Biochemist: What is the target?

Structural biologist: A RES family NAD+ phosphorylase, or possibly one domain of it. The site is largely helical, with adjoining strands and loops, and the binder is a nanobody.

Biochemist: The target sequence is: MRLWRLTRAPFAAAAFDGTGAARGGARWNSRGVHVAYGSSSRALAILEVLVHVTRENAPGDYVFIEAEVPDDAIDRLDAAQLPAGWRTEPPPPSLRAVGDEWVRTNRSLALRVPSAVVPEECNVLVNPRHARFAELRIQGSPQPMILDPRLLERIG

The starting nanobody is: QVQLQESGGGLVMTGGSLRLSCAVSGRTFILGTVAWFRQAPGKEREFVSGMNVIEETTYSADSVKDRFTISRDKTKNTVYLQMNSLKPEDTAVYYCAAKLLKDDDDEYDEKTYNYWGQGTQVTVSS

Predicted structure:
Amino acid sequence: MRLWRLTRAPFAAAAFDGTGAARGGARWNSRGVHVAYGSSSRALAILEVLVHVTRENAPGDYVFIEAEVPDDAIDRLDAAQLPAGWRTEPPPPSLRAVGDEWVRTNRSLALRVPSAVVPEECNVLVNPRHARFAELRIQGSPQPMILDPRLLERIG
Amino acid sequence: QVQLQESGGGLVMTGGSLRLSCAVSGRTFILGTVAWFRQAPGKEREFVSGMNVIEETTYSADSVKDRFTISRDKTKNTVYLQMNSLKPEDTAVYYCAAKLLKDDDDEYDEKTYNYWGQGTQVTVSS
Repeated sequence: MRLWRLTRAPFAAAAFDGTGAARGGARWNSRGVHVAYGSSSRALAILEVLVHVTRENAPGDYVFIEAEVPDDAIDRLDAAQLPAGWRTEPPPPSLRAVGDEWVRTNRSLALRVPSAVVPEECNVLVNPRHARFAELRIQGSPQPMILDPRLLERIG
Repeated sequence: QVQLQESGGGLVMTGGSLRLSCAVSGRTFILGTVAWFRQAPGKEREFVSGMNVIEETTYSADSVKDRFTISRDKTKNTVYLQMNSLKPEDTAVYYCAAKLLKDDDDEYDEKTYNYWGQGTQVTVSS
């Protein structure tokens, strides 16, 4: 399965180490738990960043990192298995508990989860401390992504 | 998907103690609740004690709440039922059961539980 992570250029070499998400926690992990977040498409990766940036704070140095994970290294979590309100902001604590348990039990290299932004599409969580992490393959070099300024004008 | 395996059952004297274990394996990240039920001969299966594994809160049937304690050891992937001050009325087959995260049903109703162990016999003698 291919996945895309949008990150800033200085962090490209360590894009999948999960340090950013561990620093403050995120939708699917508590603080201190290392998870790297990828998306199933470039367009979704852009949308996932857009919901967290403004015109004033948007970095100008985004890059795409394309990776591939073996299909047999991916477990699934479908929206039907989630409680009502799983898409809210802030996320319900149960989502962090799900991701934390998945990491703790070392269940799989990757976990395919529904996107809170586009629920019919998926994000791909990667556990950088999983025994199969070396099977994650970076494809090519980081590719610059210039965020179209029109995407930021109406958000504020 | 999720497998539950009970152990620790046996024969114990009235007033004694016993600890049951439930090994929980598989896709445990989809679970919201792990609980113990029991069935005495000729009776319906009844709720004993449960744990919301997300919030780590516990609850027990009134008949056992002062004597039985449910706990979890994450490093061993095991849920325990510590049974103290055992009575002949506690004699039953004890079952470990697990409930999906998404379900917001009555935790006392066995029909809301998706995964079941095979059961372990507890016998309390006079």

How do they meet?

Structural biologist: All structures and binding outcomes here are computed, not measured. Numbering runs sequentially along each chain, not by an antibody scheme. The site includes the target's Asp75 to Leu77, Ala80 to Pro83, and the helix bearing Val98, Glu101 and Arg104. All three nanobody CDR loops reach it, as does the framework.

Biochemist: Does changing the nanobody's isoleucine 30 to leucine and leucine 100 to asparagine sacrifice binding strength?

Structural biologist: No, predicted strength improves. In CDR1, Ile30 only grazes the target's Leu77 and Gln81, whereas Leu30 settles against Gln81, perhaps because it branches farther from the backbone. CDR3 position 100 has no lasting contact either way. I can't divide the credit, but both replacements carry forward.

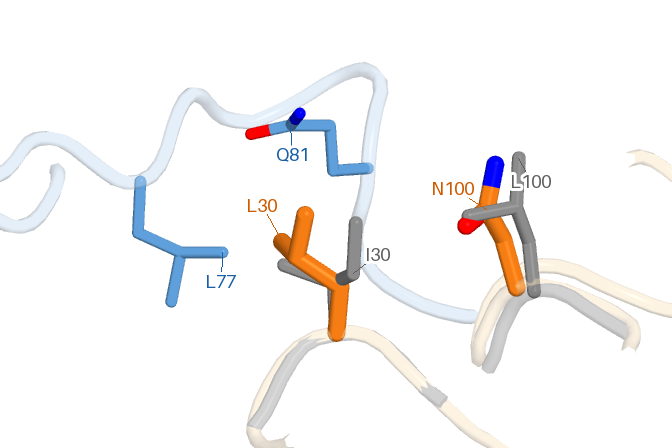
Isoleucine 30 to leucine and leucine 100 to asparagine with target Leu77 and Gln81, old side chains in gray, new in orange and target residues in blue. Throughout, dashed lines are the polar contacts of just the one model drawn; the text goes by what most predictions agree on, which may be fewer bonds.

Biochemist: Is the mutant with threonine 28 to isoleucine and lysine 102 to valine going to bind worse?

Structural biologist: Yes, it is predicted to be worse than the best design so far. Thr28 hydrogen-bonds to the target's Glu101; isoleucine has no hydroxyl and rests on target Thr105 instead. The binder's Phe29 also loses target Val98. Val102 keeps contact with target Leu82 and adds Gln81, so I suspect the missing hydrogen bond.

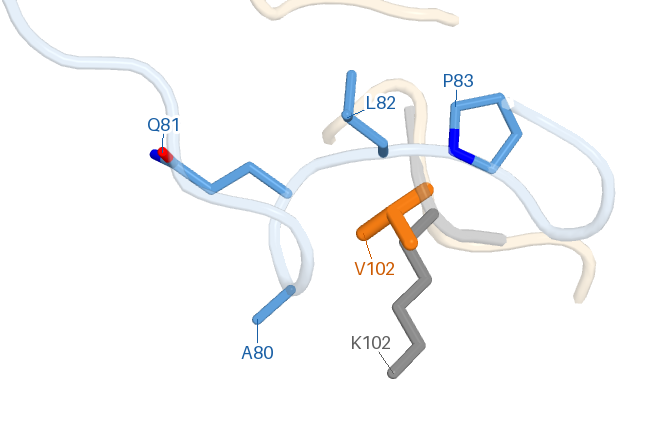
Lysine 102 to valine with target Ala80, Gln81, Leu82 and Pro83.

Biochemist: Would glutamate 107 to proline be a step backward?

Structural biologist: No, the prediction is more like standing still. Neither side chain at this CDR3 position holds on to the target, and the replacement isn't kept.

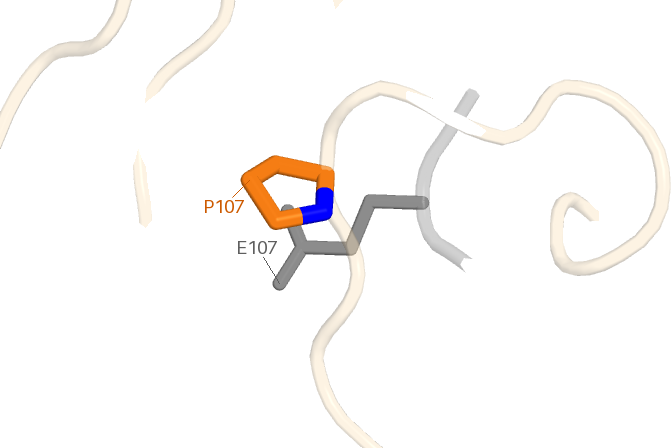
Glutamate 107 to proline, with no target residue near enough to draw.

Biochemist: What is the expected outcome of arginine 27 to lysine with leucine 101 to threonine?

Structural biologist: Likely much impaired, with no reliable binding arrangement. Arg27 forms a salt bridge with the target's Asp75 and a hydrogen bond to the backbone of its Arg76. Lysine keeps the charge but may not manage both. Threonine also shrinks the CDR3 side chain lying against target Val98, so either replacement could be responsible.

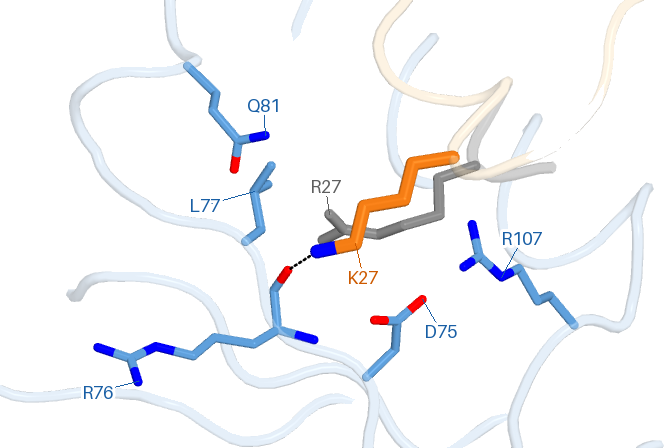
Arginine 27 to lysine with target Asp75, Arg76, Leu77, Gln81 and Arg107.

Biochemist: Do threonine 28 to leucine and phenylalanine 29 to aspartate sacrifice strength?

Structural biologist: Yes, the predicted loss is large, and the mutant finds no convincing placement. Phe29 nestles among the target's Asp75, Val98, Glu101, Trp102, Arg107 and Leu111. Aspartate would put a small negative group in that partly hydrophobic pocket, near two acids, while Leu28 cannot supply threonine's hydrogen bond.

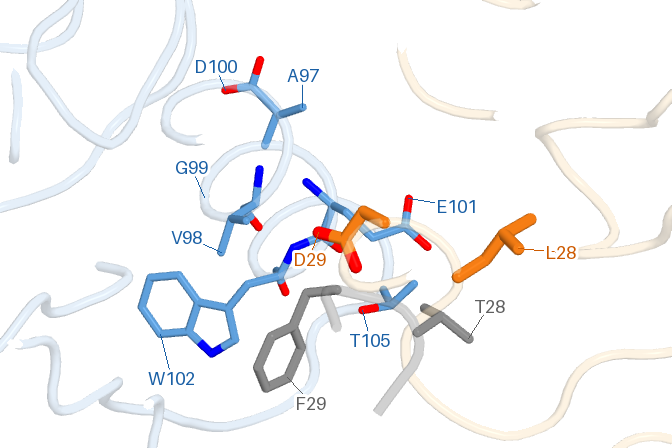
Phenylalanine 29 to aspartate and threonine 28 to leucine, overlaid on the earlier pose, with target residues including Val98, Glu101, Trp102 and Thr105.

Biochemist: Will glycine 26 to glutamine with threonine 28 to glutamine bind worse?

Structural biologist: Yes, far worse in the prediction, with no dependable docking. Gly26 just brushes the target's Arg107, and its flexibility may help shape CDR1. Gln28 can hydrogen-bond, but may be too long to meet target Glu101 as threonine does.

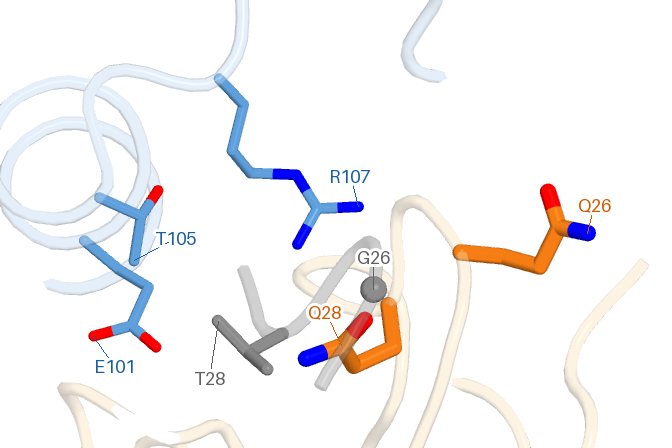
Glycine 26 and threonine 28 to glutamine with target Glu101, Thr105 and Arg107.

Biochemist: Would arginine 27 to glutamate and leucine 30 to serine set the binder back?

Structural biologist: Yes, modelled binding worsens sharply, and its position becomes uncertain. Glutamate could relieve Arg27's like-charge encounter with the target's Arg107, but would face Asp75 with repulsion in place of a salt bridge. Serine also offers target Gln81 much less surface than leucine.

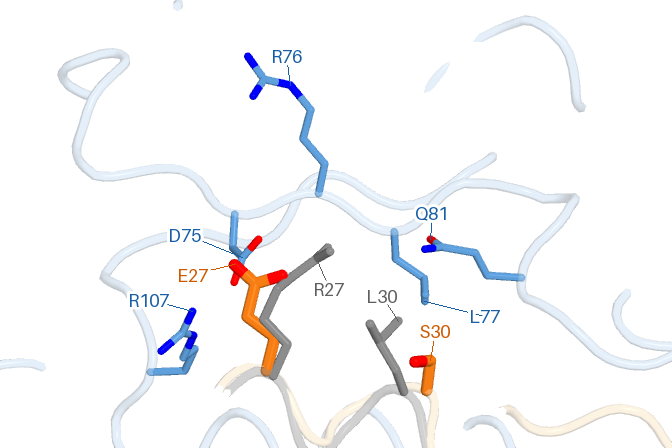
Arginine 27 to glutamate and leucine 30 to serine, overlaid on the earlier pose, with target Asp75, Arg76, Leu77, Gln81 and Arg107.

Biochemist: What should we expect from glycine 32 to serine?

Structural biologist: Likely improved binding, so this becomes the best design so far. Neither residue steadily touches the target, so contacts don't explain it. Serine might restrain CDR1 in a useful shape.

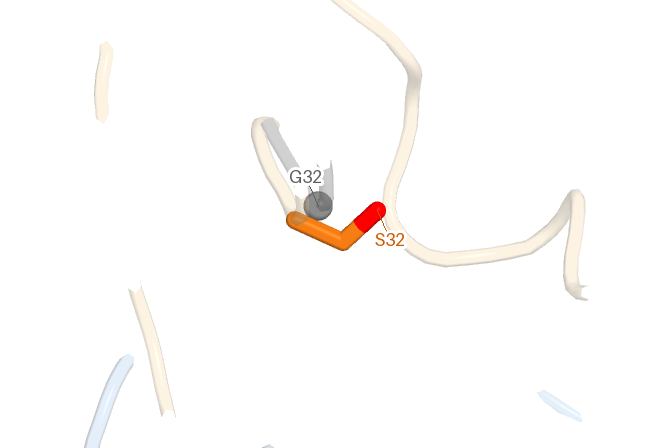
Glycine 32 to serine, with no target residue near enough to draw.

Biochemist: Do leucine 30 to isoleucine and serine 32 to alanine cost binding strength?

Structural biologist: Yes, a great deal is predicted to go, and no trustworthy complex emerges. Leu30's fit against the target's Gln81 is given up, along with Ser32's hydroxyl. Yet the starting design docks with Ile30, so alanine or the combination may be disturbing the loop.

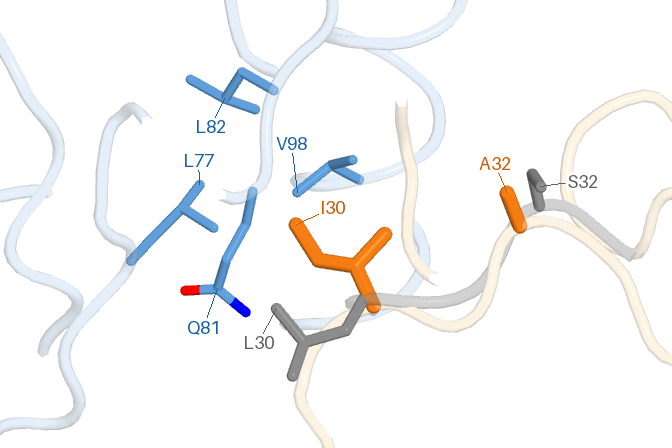
Leucine 30 to isoleucine and serine 32 to alanine with target Leu77, Gln81, Leu82 and Val98.

Biochemist: Is glycine 26 to serine with phenylalanine 29 to methionine going to bind worse?

Structural biologist: Yes, much worse by prediction, with no settled placement. Methionine is hydrophobic, but its flexible chain may not fill the pocket by the target's Trp102 as a flat ring does. Losing glycine beside target Arg107 could also matter.

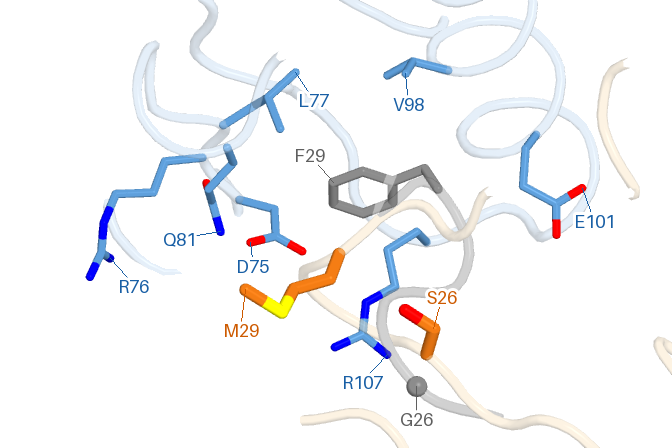
Phenylalanine 29 to methionine and glycine 26 to serine, overlaid on the earlier pose, with target residues including Asp75, Val98, Glu101 and Arg107.

Biochemist: Would changing both glutamate 107 and glutamate 110 to proline be a step backward?

Structural biologist: No, computed binding stays about level. Both CDR3 positions lack stable contacts before and after. The binder's Phe29 picks up target Leu77 without evident benefit, and the prolines aren't kept.

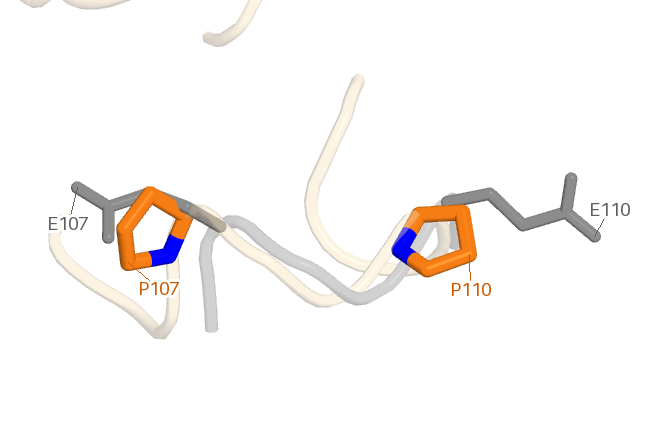
Glutamates 107 and 110 to proline, with no target residue near enough to draw.

Biochemist: What is expected of glycine 26 to tyrosine with leucine 30 to glutamine?

Structural biologist: Likely severely impaired binding, with no clear docking. Tyrosine puts a bulky ring where glycine skims the target's Arg107, and glutamine turns the hydrophobic contact with target Gln81 polar. Either could unsettle CDR1.

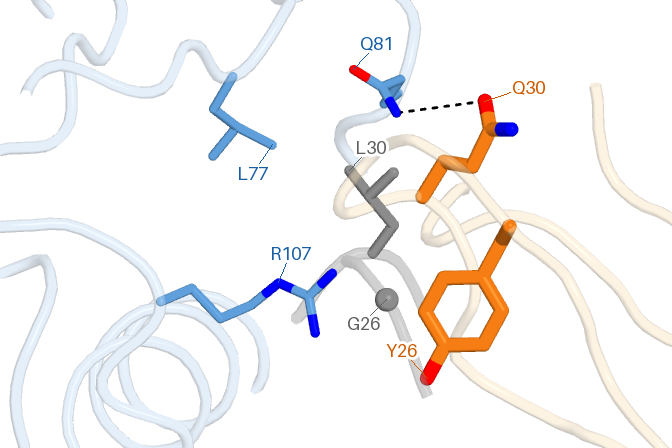
Leucine 30 to glutamine and glycine 26 to tyrosine with target Leu77, Gln81 and Arg107.

Biochemist: Does lysine 102 to glutamate sacrifice strength?

Structural biologist: Yes, predicted strength falls. Lys102 lightly touches the target's Ala80 through Pro83; glutamate keeps no regular contact, and the neighboring binder Leu101 loses target Val98. Lysine has no salt bridge here, so its long aliphatic stem may matter as well as its charge.

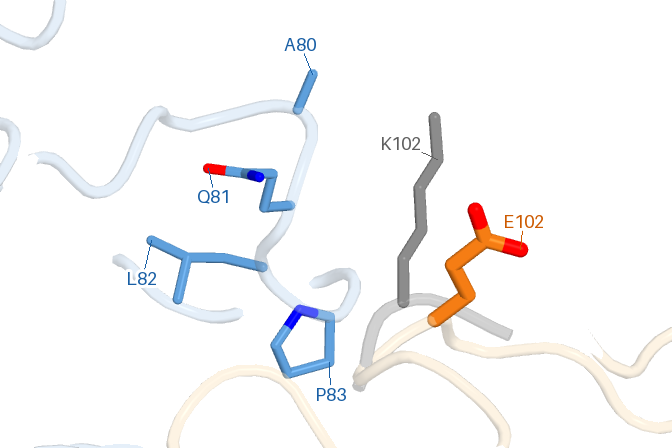
Lysine 102 to glutamate with target Ala80, Gln81, Leu82 and Pro83.

Biochemist: Will phenylalanine 29 to tryptophan with leucine 101 to phenylalanine bind worse?

Structural biologist: Yes, the prediction is far worse, and the complex is poorly defined. Both original residues touch the target's Val98, and both replacements are bulkier. Crowding is plausible, though I can't assign it to either ring.

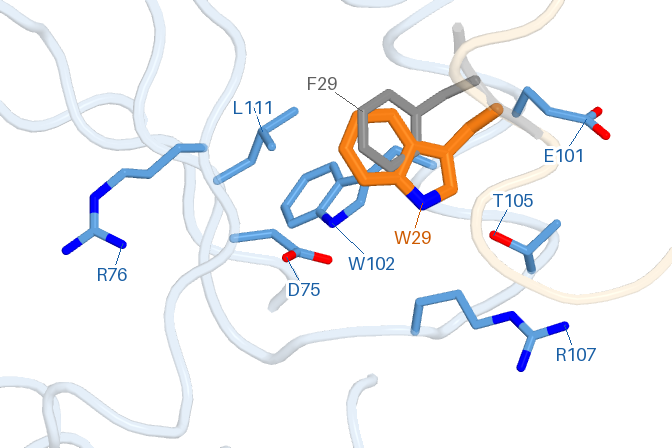
Phenylalanine 29 to tryptophan with target residues including Asp75, Glu101, Trp102, Arg107 and Leu111.

Biochemist: Would leucine 30 to methionine and isoleucine 54 to valine be a step backward?

Structural biologist: Yes, predicted binding worsens. Met30 only skims the target's Leu77 and Gln81, where leucine sits firmly against Gln81. In CDR2, Val54 still meets target Ser94 and Ala97, with one carbon fewer. Looser packing may outweigh the binder's Arg27 moving snugly against target Asp75 and away from Arg107.

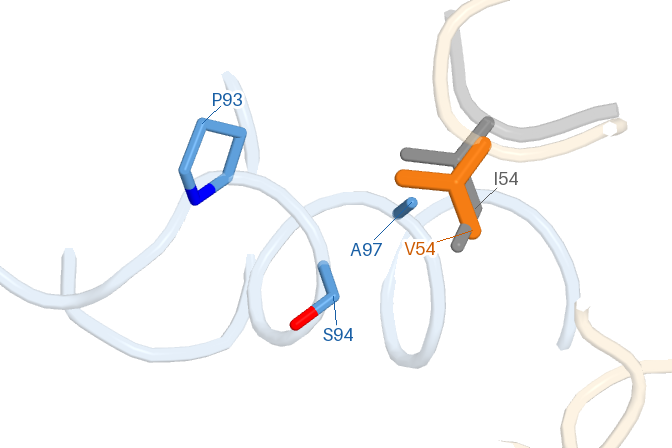
Isoleucine 54 to valine with target Pro93, Ser94 and Ala97.

Biochemist: What is the outlook for arginine 27 to aspartate with leucine 101 to proline?

Structural biologist: Likely far poorer binding, with no credible placement. Aspartate sets a negative charge against the target's Asp75, where arginine forms its salt bridge. Proline removes leucine's reach toward target Val98 and may bend CDR3.

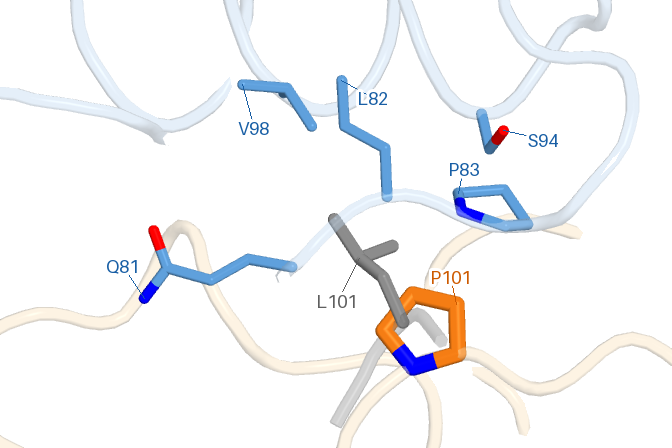
Leucine 101 to proline, overlaid on the earlier pose, with target Gln81, Leu82, Pro83, Ser94 and Val98.

Biochemist: Do glycine 26 to valine and phenylalanine 29 to leucine sacrifice strength?

Structural biologist: Yes, heavily in the prediction, and docking is unresolved. Leucine may underfill the pocket around the target's Val98, Trp102 and Leu111, while branched valine restricts the backbone near target Arg107.

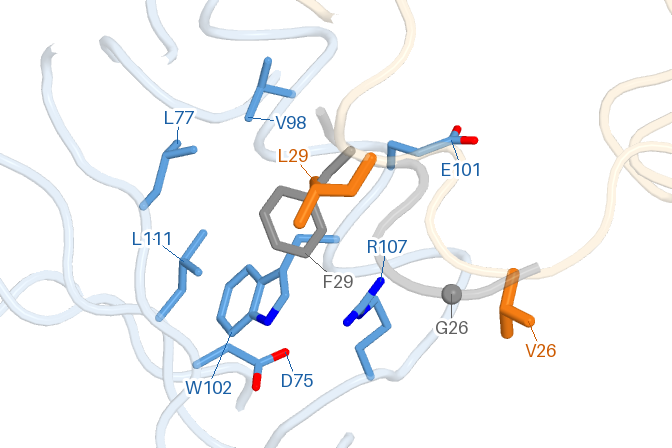
Glycine 26 to valine and phenylalanine 29 to leucine with target residues including Val98, Trp102, Arg107 and Leu111.

Biochemist: Is valine 53 to leucine with aspartate 105 to glycine going to bind worse?

Structural biologist: No, it is predicted to bind better, and both replacements stay. Neither position, in CDR2 and CDR3 respectively, maintains target contact before or after. However, the binder's Ile54 now reaches target Pro93 as well as Ser94 and Ala97, suggesting an indirect adjustment that I can't credit to either alone.

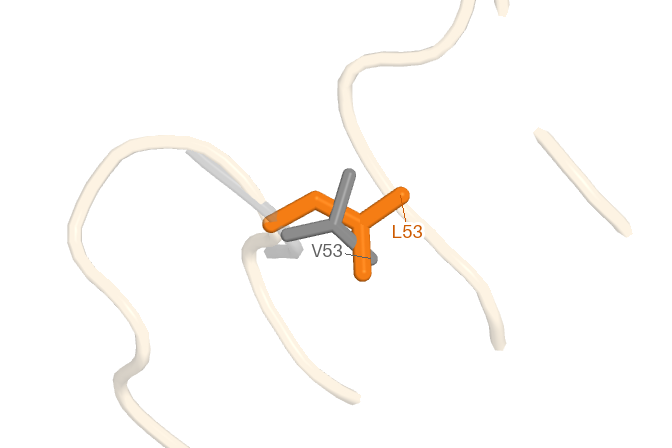
Valine 53 to leucine, with no target residue near enough to draw.

Biochemist: Which design is best overall?

Structural biologist: That last mutant, with Leu30, Ser32, Leu53, Asn100 and Gly105. It is predicted to bind far better than the start, with a confidently modelled interface.

Its sequence is: QVQLQESGGGLVMTGGSLRLSCAVSGRTFLLSTVAWFRQAPGKEREFVSGMNLIEETTYSADSVKDRFTISRDKTKNTVYLQMNSLKPEDTAVYYCAAKNLKDDGDEYDEKTYNYWGQGTQVTVSS

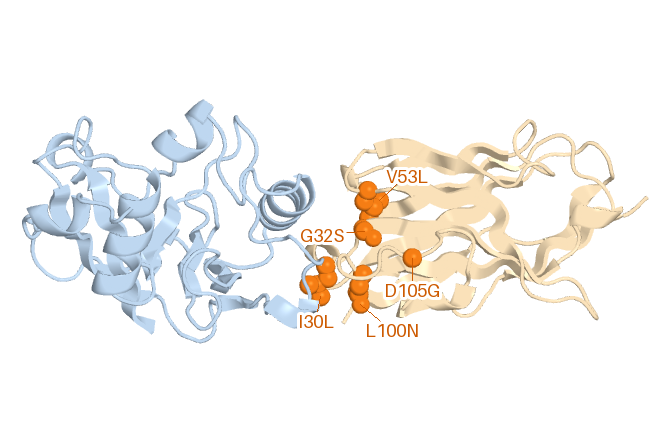
The final complex, with the target pale blue, the binder pale orange and side chains differing from the start as orange spheres.

Biochemist: So what does this target want from a binder?

Structural biologist: The predictions favor a CDR1 with Arg27 for the target's Asp75 and Arg76 backbone, a small hydroxyl at Thr28 for its Glu101, Phe29's ring in the pocket by its Trp102, and Leu30 against its Gln81. Around these, they favor hydrophobic Ile54 on target Pro93, Ser94 and Ala97, and long-chained Lys102 beside target Gln81 and Leu82. The framework, never varied, adds a salt bridge from Arg72 to target Glu101 and hydrogen bonds from Lys74 and Asn77 to target Arg104.

They disfavor acids at binder positions 27, 29 and 102, and every mutant replacing residues 26 to 29 or Leu101 fares worse, though those replacements all come in pairs, leaving individual blame uncertain. Room for predicted gains lies instead at the edge of the interface and just behind it, as with Ser32, while the core contacts stay intact.